# Nanobody design against a Pseudomonadota serine protease

The site on this Pseudomonadota serine protease mixes nonpolar helix surfaces with charged, mostly acidic side chains and stretches of loop. A binder has to cover the greasy parts while compensating any polar group it takes out of water. All structures and outcomes here are computed predictions, and none comes from an experiment.

Target sequence, possibly one domain of the protein: MPEHNTAPKWDVALAALAEDEYGKKQVPLKLNDFRRLATEYRIRFDDIMVTLFELVRHGHWRYLDRDGNPVDLPADTLDKLYVNRRLQEVDLQDFDGGWEPLTRAAAG

Starting nanobody (VHH): QLQLVESGGGLVQAGGSMRLSCAASRNIRRHFVGWHRQAPGKQRELVAKIVGERTDYADSVKGRFTISRDNTKNTVYLQMNSLKVEDTAVYYCAAFDFSSRREYWGQGTQVTVSS

Backbone model:
Amino acid sequence: MPEHNTAPKWDVALAALAEDEYGKKQVPLKLNDFRRLATEYRIRFDDIMVTLFELVRHGHWRYLDRDGNPVDLPADTLDKLYVNRRLQEVDLQDFDGGWEPLTRAAAG
Amino acid sequence: QLQLVESGGGLVQAGGSMRLSCAASRNIRRHFVGWHRQAPGKQRELVAKIVGERTDYADSVKGRFTISRDNTKNTVYLQMNSLKVEDTAVYYCAAFDFSSRREYWGQGTQVTVSS
Repeated sequence: MPEHNTAPKWDVALAALAEDEYGKKQVPLKLNDFRRLATEYRIRFDDIMVTLFELVRHGHWRYLDRDGNPVDLPADTLDKLYVNRRLQEVDLQDFDGGWEPLTRAAAG
Repeated sequence: QLQLVESGGGLVQAGGSMRLSCAASRNIRRHFVGWHRQAPGKQRELVAKIVGERTDYADSVKGRFTISRDNTKNTVYLQMNSLKVEDTAVYYCAAFDFSSRREYWGQGTQVTVSS
């Protein structure tokens, strides 16, 4: 019989993967860390980064500038990075800081 | 195509222990793997998950259940200690492939905890 789907949503699964990487490195993750995860798990780079921006927007992760200061990213940050195309690495050149999880969100 | 087969279920007295195995037909070291359970009349719930080295548990089993992975055997385990009657359920192994976004499920194994 078909079962009702209880598998994790993409964002939950990806968040768990990113948190595993953060747990290993113990420092804010850089774009290159997400590139490595994308290659290792055969994930499109834009898929991982779009999800990461959504995690920040929903308060599960935060972005720090290159001086380590938290940056309050507007909710439409992702929308402003590209129009009518998939997000490319060049669109993220100015995001040279770090990304880290906040310790409170319950995963679904 | 990935196939998952659960084993290790059966009848156990309350307070007892049991270990479930989920054998995969190929490498699953890069998968998000979870153990789920479904008691009669209830919705299926995730009780334990592992990705990379990270493990997480539902509050109802935290401290009693341990998920682990042996990548040389393509197998994920669920060690269940201090079992309670309310742990009675069919236990399912599921693996999520990040690259294809596909999920694969086993057939389930029955765990019955008697008082």

Numbering runs sequentially along each chain, without an antibody scheme. Changes are always in the binder, and each mutant is built from and compared with the best design so far.

## Mutant 1: F98→V

F98 in CDR3 sits among target W10, A13, L17, Y41 and I43. With valine, the design ranks far worse than the start. No reliable complex is predicted, but valine is probably too short to fill this hydrophobic pocket.

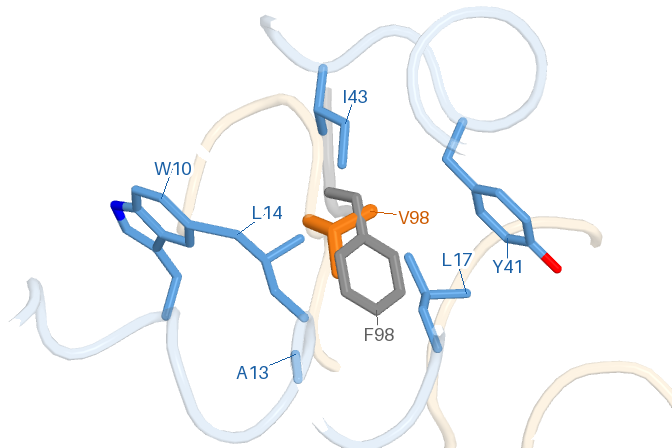
F98→V with target W10, A13, L17, Y41 and I43, showing the old side chain in gray, the new in orange and the target in blue. Throughout, dashed lines are the polar contacts of just the one model drawn; only those that persist from model to model count as bonds in the text.

## Mutant 2: G52→V

G52 in CDR2 only grazes target D20 and Y41. The mutant ranks much lower, and its placement is uncertain. There may be no room for a side chain, or the loop may need glycine's backbone flexibility.

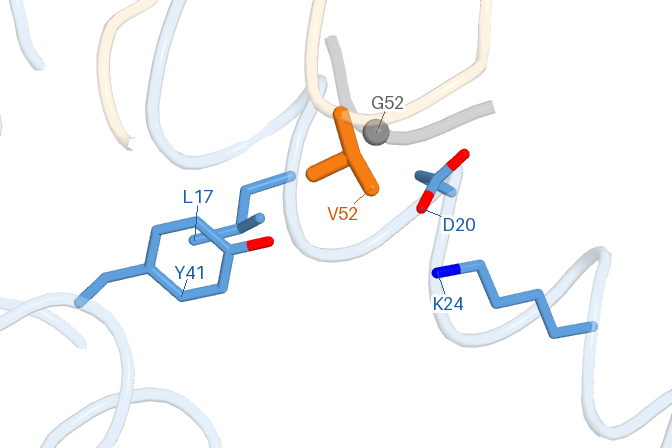
G52→V beside target L17, D20, K24 and Y41.

## Mutant 3: F32→L

F32 in CDR1 lies against target P8, A13 and A16. Leucine ranks better and is carried forward. It touches only target A13, while binder W105 gains contact with target T6. The smaller side chain may let the surrounding surfaces settle together more easily.

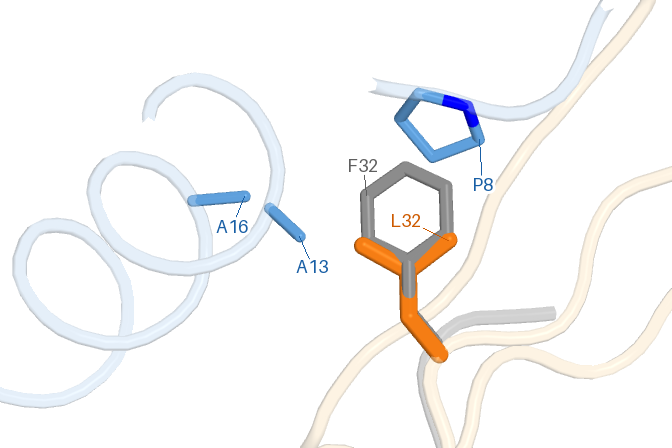
F32→L with target P8, A13 and A16.

## Mutant 4: E53→S

E53 in CDR2 hydrogen-bonds through its backbone to target D20 and rests against target K24. The serine mutant is expected to be a weaker binder. It keeps the backbone bond and adds another bond to target D20, but leaves target K24, and binder W105 leaves target T6. The lost packing apparently outweighs the new bond.

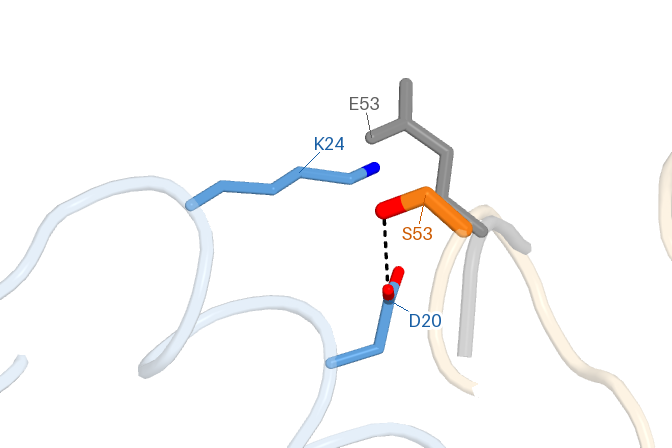
E53→S near target D20 and K24.

## Mutant 5: R101→Y

R101 in CDR3 lies on target W10 and forms a salt bridge with target D47. Tyrosine ranks far lower. It touches both residues and hydrogen-bonds to the aspartate, while binder F98 trades target W10 for target L14. Losing the charge pair is a likely cost, and the altered pocket packing may add to it.

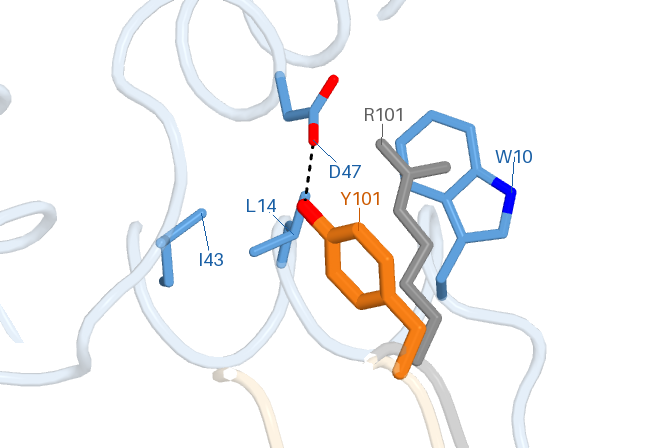
R101→Y among target W10, L14, I43 and D47.

## Mutant 6: R30→H/R101→Y

R30 in CDR1 hydrogen-bonds to the backbone of target E40, touches target Y41 and sits near the like-charged target R42. Binder R101 engages target W10 and D47. Together the changes rank much worse. H30 hydrogen-bonds to target E40 and packs against target E40 and Y41, while Y101 and F98 behave as in mutant 5. Since tyrosine alone causes a large drop, this says little about histidine.

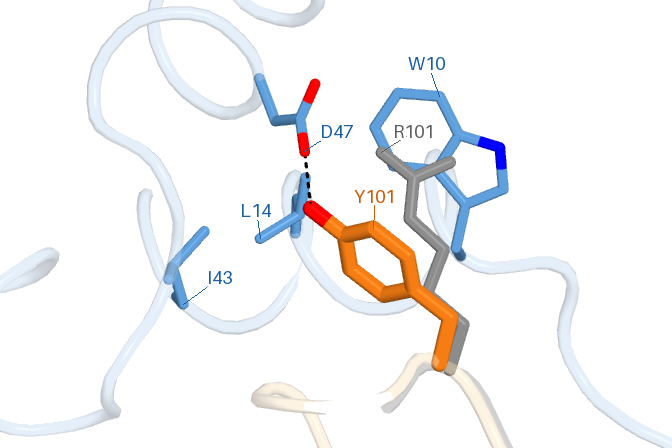
The R101→Y change with target W10, L14, I43 and D47.

## Mutant 7: G52→F/R101→S

G52 brushes target D20 and Y41, and R101 spans target W10 and D47. This design is expected to be a far weaker binder, and it has no dependable predicted pose. Crowding at position 52 and loss of the salt bridge are both plausible, but their effects cannot be separated.

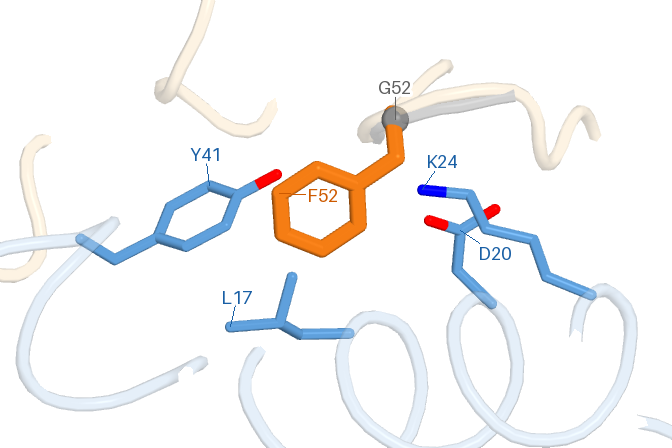
G52→F, laid onto the earlier design's pose, with target L17, D20, K24 and Y41.

## Mutant 8: R101→Q

Glutamine replaces the arginine that covers target W10 and pairs with target D47. The result ranks worse. Q101 keeps the tryptophan contact and hydrogen-bonds to the aspartate, but binder R44 and W105 lose target T6, and binder E103 loses target A7. A neutral hydrogen bond seems an incomplete substitute for the salt bridge.

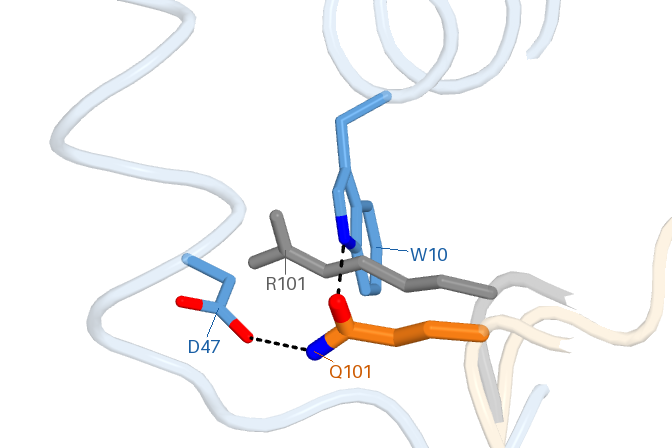
R101→Q beside target W10 and D47.

## Mutant 9: R101→I

R101 offers a long hydrocarbon stem and a charged tip where it meets target W10 and D47. Isoleucine leaves the design ranking much lower, with no trustworthy complex to inspect. A short, branched, nonpolar side chain presumably has nothing to offer the aspartate.

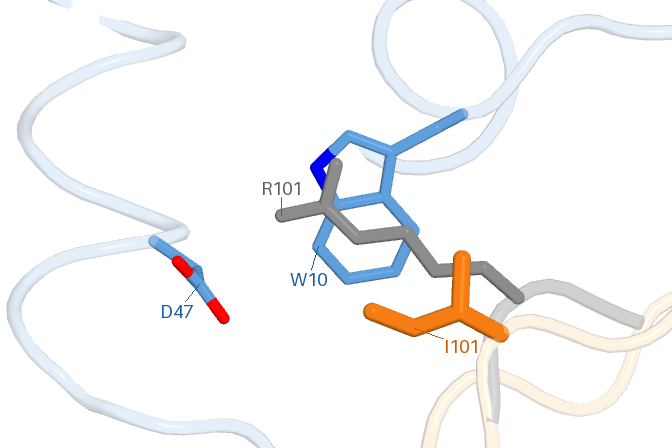
R101→I with target W10 and D47.

## Mutant 10: E53→Y

E53 holds target D20 through its backbone and lies along target K24. The tyrosine mutant ranks far worse and cannot be placed with confidence. Taken with the serine result, this suggests that a flexible, acidic side chain suits the neighboring lysine.

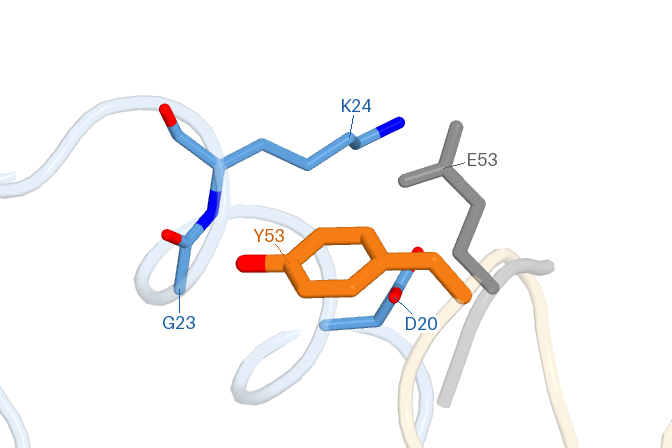
E53→Y near target D20, G23 and K24.

## Mutant 11: V51→I

V51 in CDR2 rests on target A16 and L17. Isoleucine ranks about the same, so valine stays. I51 keeps these contacts and reaches target Y41. Binder R30 gains a salt bridge with target E40, while binder W105 loses target T6. The gains and the loss may offset each other.

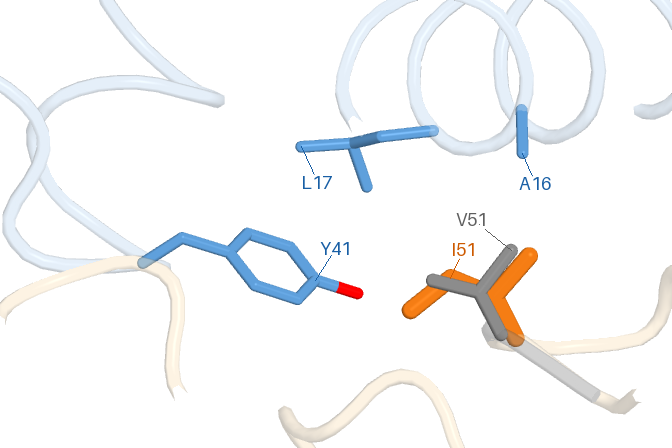
V51→I against target A16, L17 and Y41.

## Mutant 12: V51→L/E103→D

V51 contacts target A16 and L17, while E103 in CDR3 touches target A7 and hydrogen-bonds to its backbone. The pair ranks much lower. Both new residues keep their packing partners, but D103 lacks the hydrogen bond. Binder R30 gains a salt bridge with target E40, and binder F98 reaches target L14. Aspartate's shorter reach or leucine's different branching could be responsible, though the contacts do not explain so large a drop.

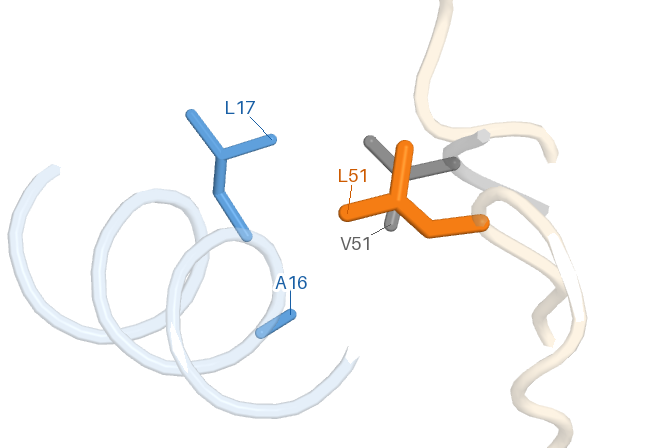
The V51→L change with target A16 and L17.

## Mutant 13: F98→W

F98 occupies the pocket lined by target W10, A13, L17, Y41 and I43. With tryptophan, the nanobody is expected to be a much weaker binder, and no convincing pose emerges. Since valine also fares badly, the pocket appears to select for size and shape as well as hydrophobicity.

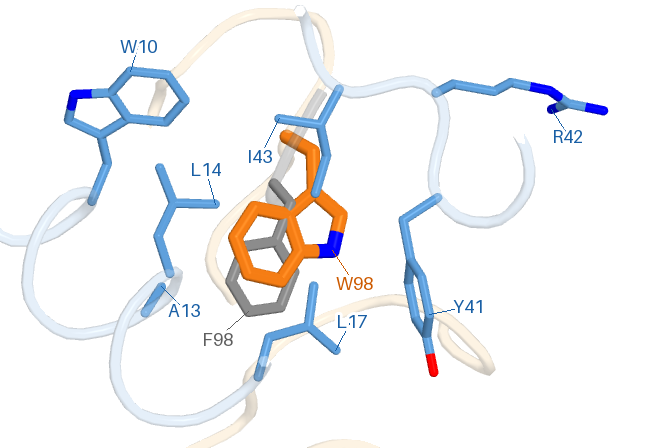
F98→W among target W10, A13, L17, Y41 and I43.

## Mutant 14: R101→T

Threonine takes the place of R101, the partner of target W10 and D47. The design ranks far worse, and its binding geometry is unresolved. Every replacement tried here removes the positive charge and shortens the reach, so either or both may matter.

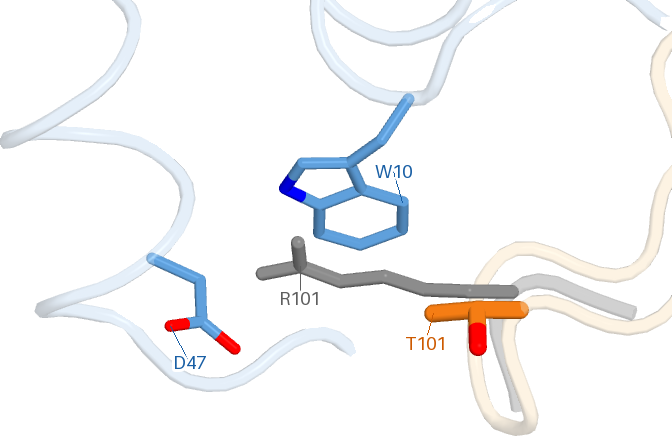
R101→T near target W10 and D47.

## Mutant 15: R30→H/R54→K

R30 meets the backbone of target E40 and touches target Y41, close to target R42. R54 in CDR2 lies against target A16, E19 and D20, with a salt bridge to the glutamate and a backbone hydrogen bond to the aspartate. This mutant ranks higher, and both changes are kept. K54 preserves the arginine's contacts, while H30 hydrogen-bonds to target E40 and packs against target E40 and Y41. Relief of repulsion from target R42 is a plausible reason, but neither change is tested alone.

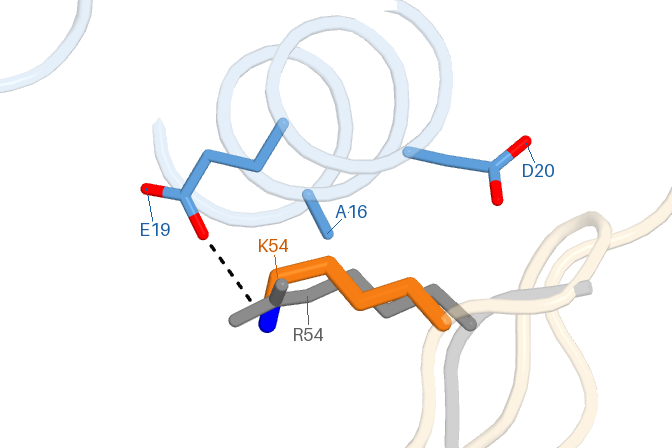
The R54→K change with target A16, E19 and D20.

## Mutant 16: E103→Y

In the best design so far, E103 simply rests against target A7. Tyrosine ranks better and is retained. It covers target A7 and P8 and hydrogen-bonds to the proline's backbone. In the binder's framework, H36 gains contact with target A7 and L46 with target P8. The ring probably helps seat this target loop against the nanobody.

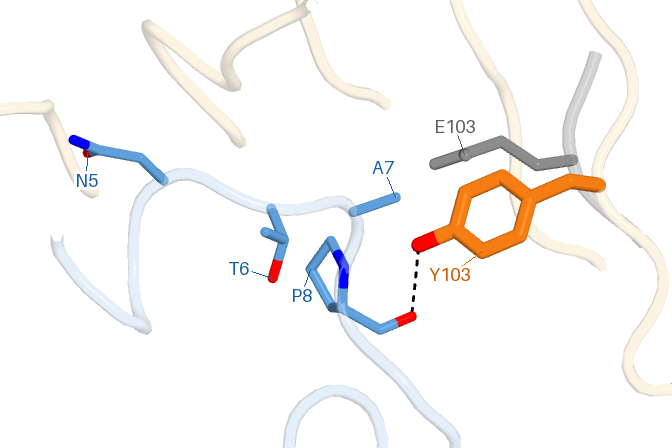
E103→Y beside target N5, T6, A7 and P8.

## The final design

The best design overall carries R30→H/F32→L/R54→K/E103→Y. It ranks far better than the start, and its interface is predicted with confidence.

Final sequence: QLQLVESGGGLVQAGGSMRLSCAASRNIRHHLVGWHRQAPGKQRELVAKIVGEKTDYADSVKGRFTISRDNTKNTVYLQMNSLKVEDTAVYYCAAFDFSSRRYYWGQGTQVTVSS

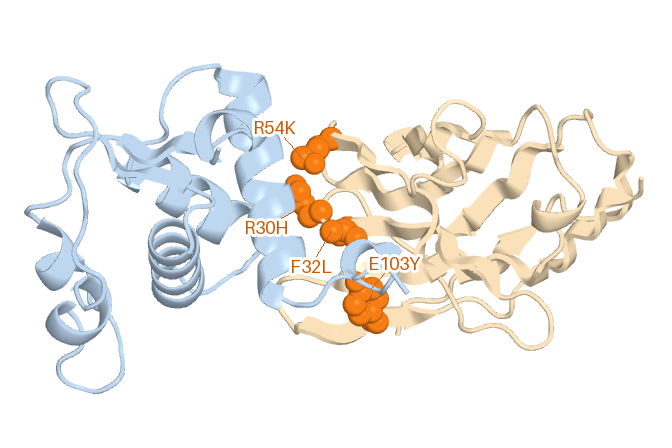
The final complex, with the target in pale blue, the binder in pale orange and side chains that differ from the start as orange spheres.

## What this target wants from a binder

The predictions favor a closely fitted hydrophobic center. Binder F98 fills the pocket formed by target W10, A13, L17, Y41 and I43, supported by binder F96. Nearby, leucine is preferred to phenylalanine at binder position 32, and valine or isoleucine serves at 51.

Around this center, they favor complementary charges: binder R101 at target D47, binder E53 beside target K24, and a basic residue at binder position 54 facing target E19. The CDR2 backbone holds target D20. Binder H30 and K54 are favored as a pair, and tyrosine at binder position 103 suits the target loop at A7 and P8.

The predictions argue against shrinking or enlarging binder F98, adding bulk at binder G52, or exchanging binder R101 or E53 for neutral residues, even ones that supply a new hydrogen bond.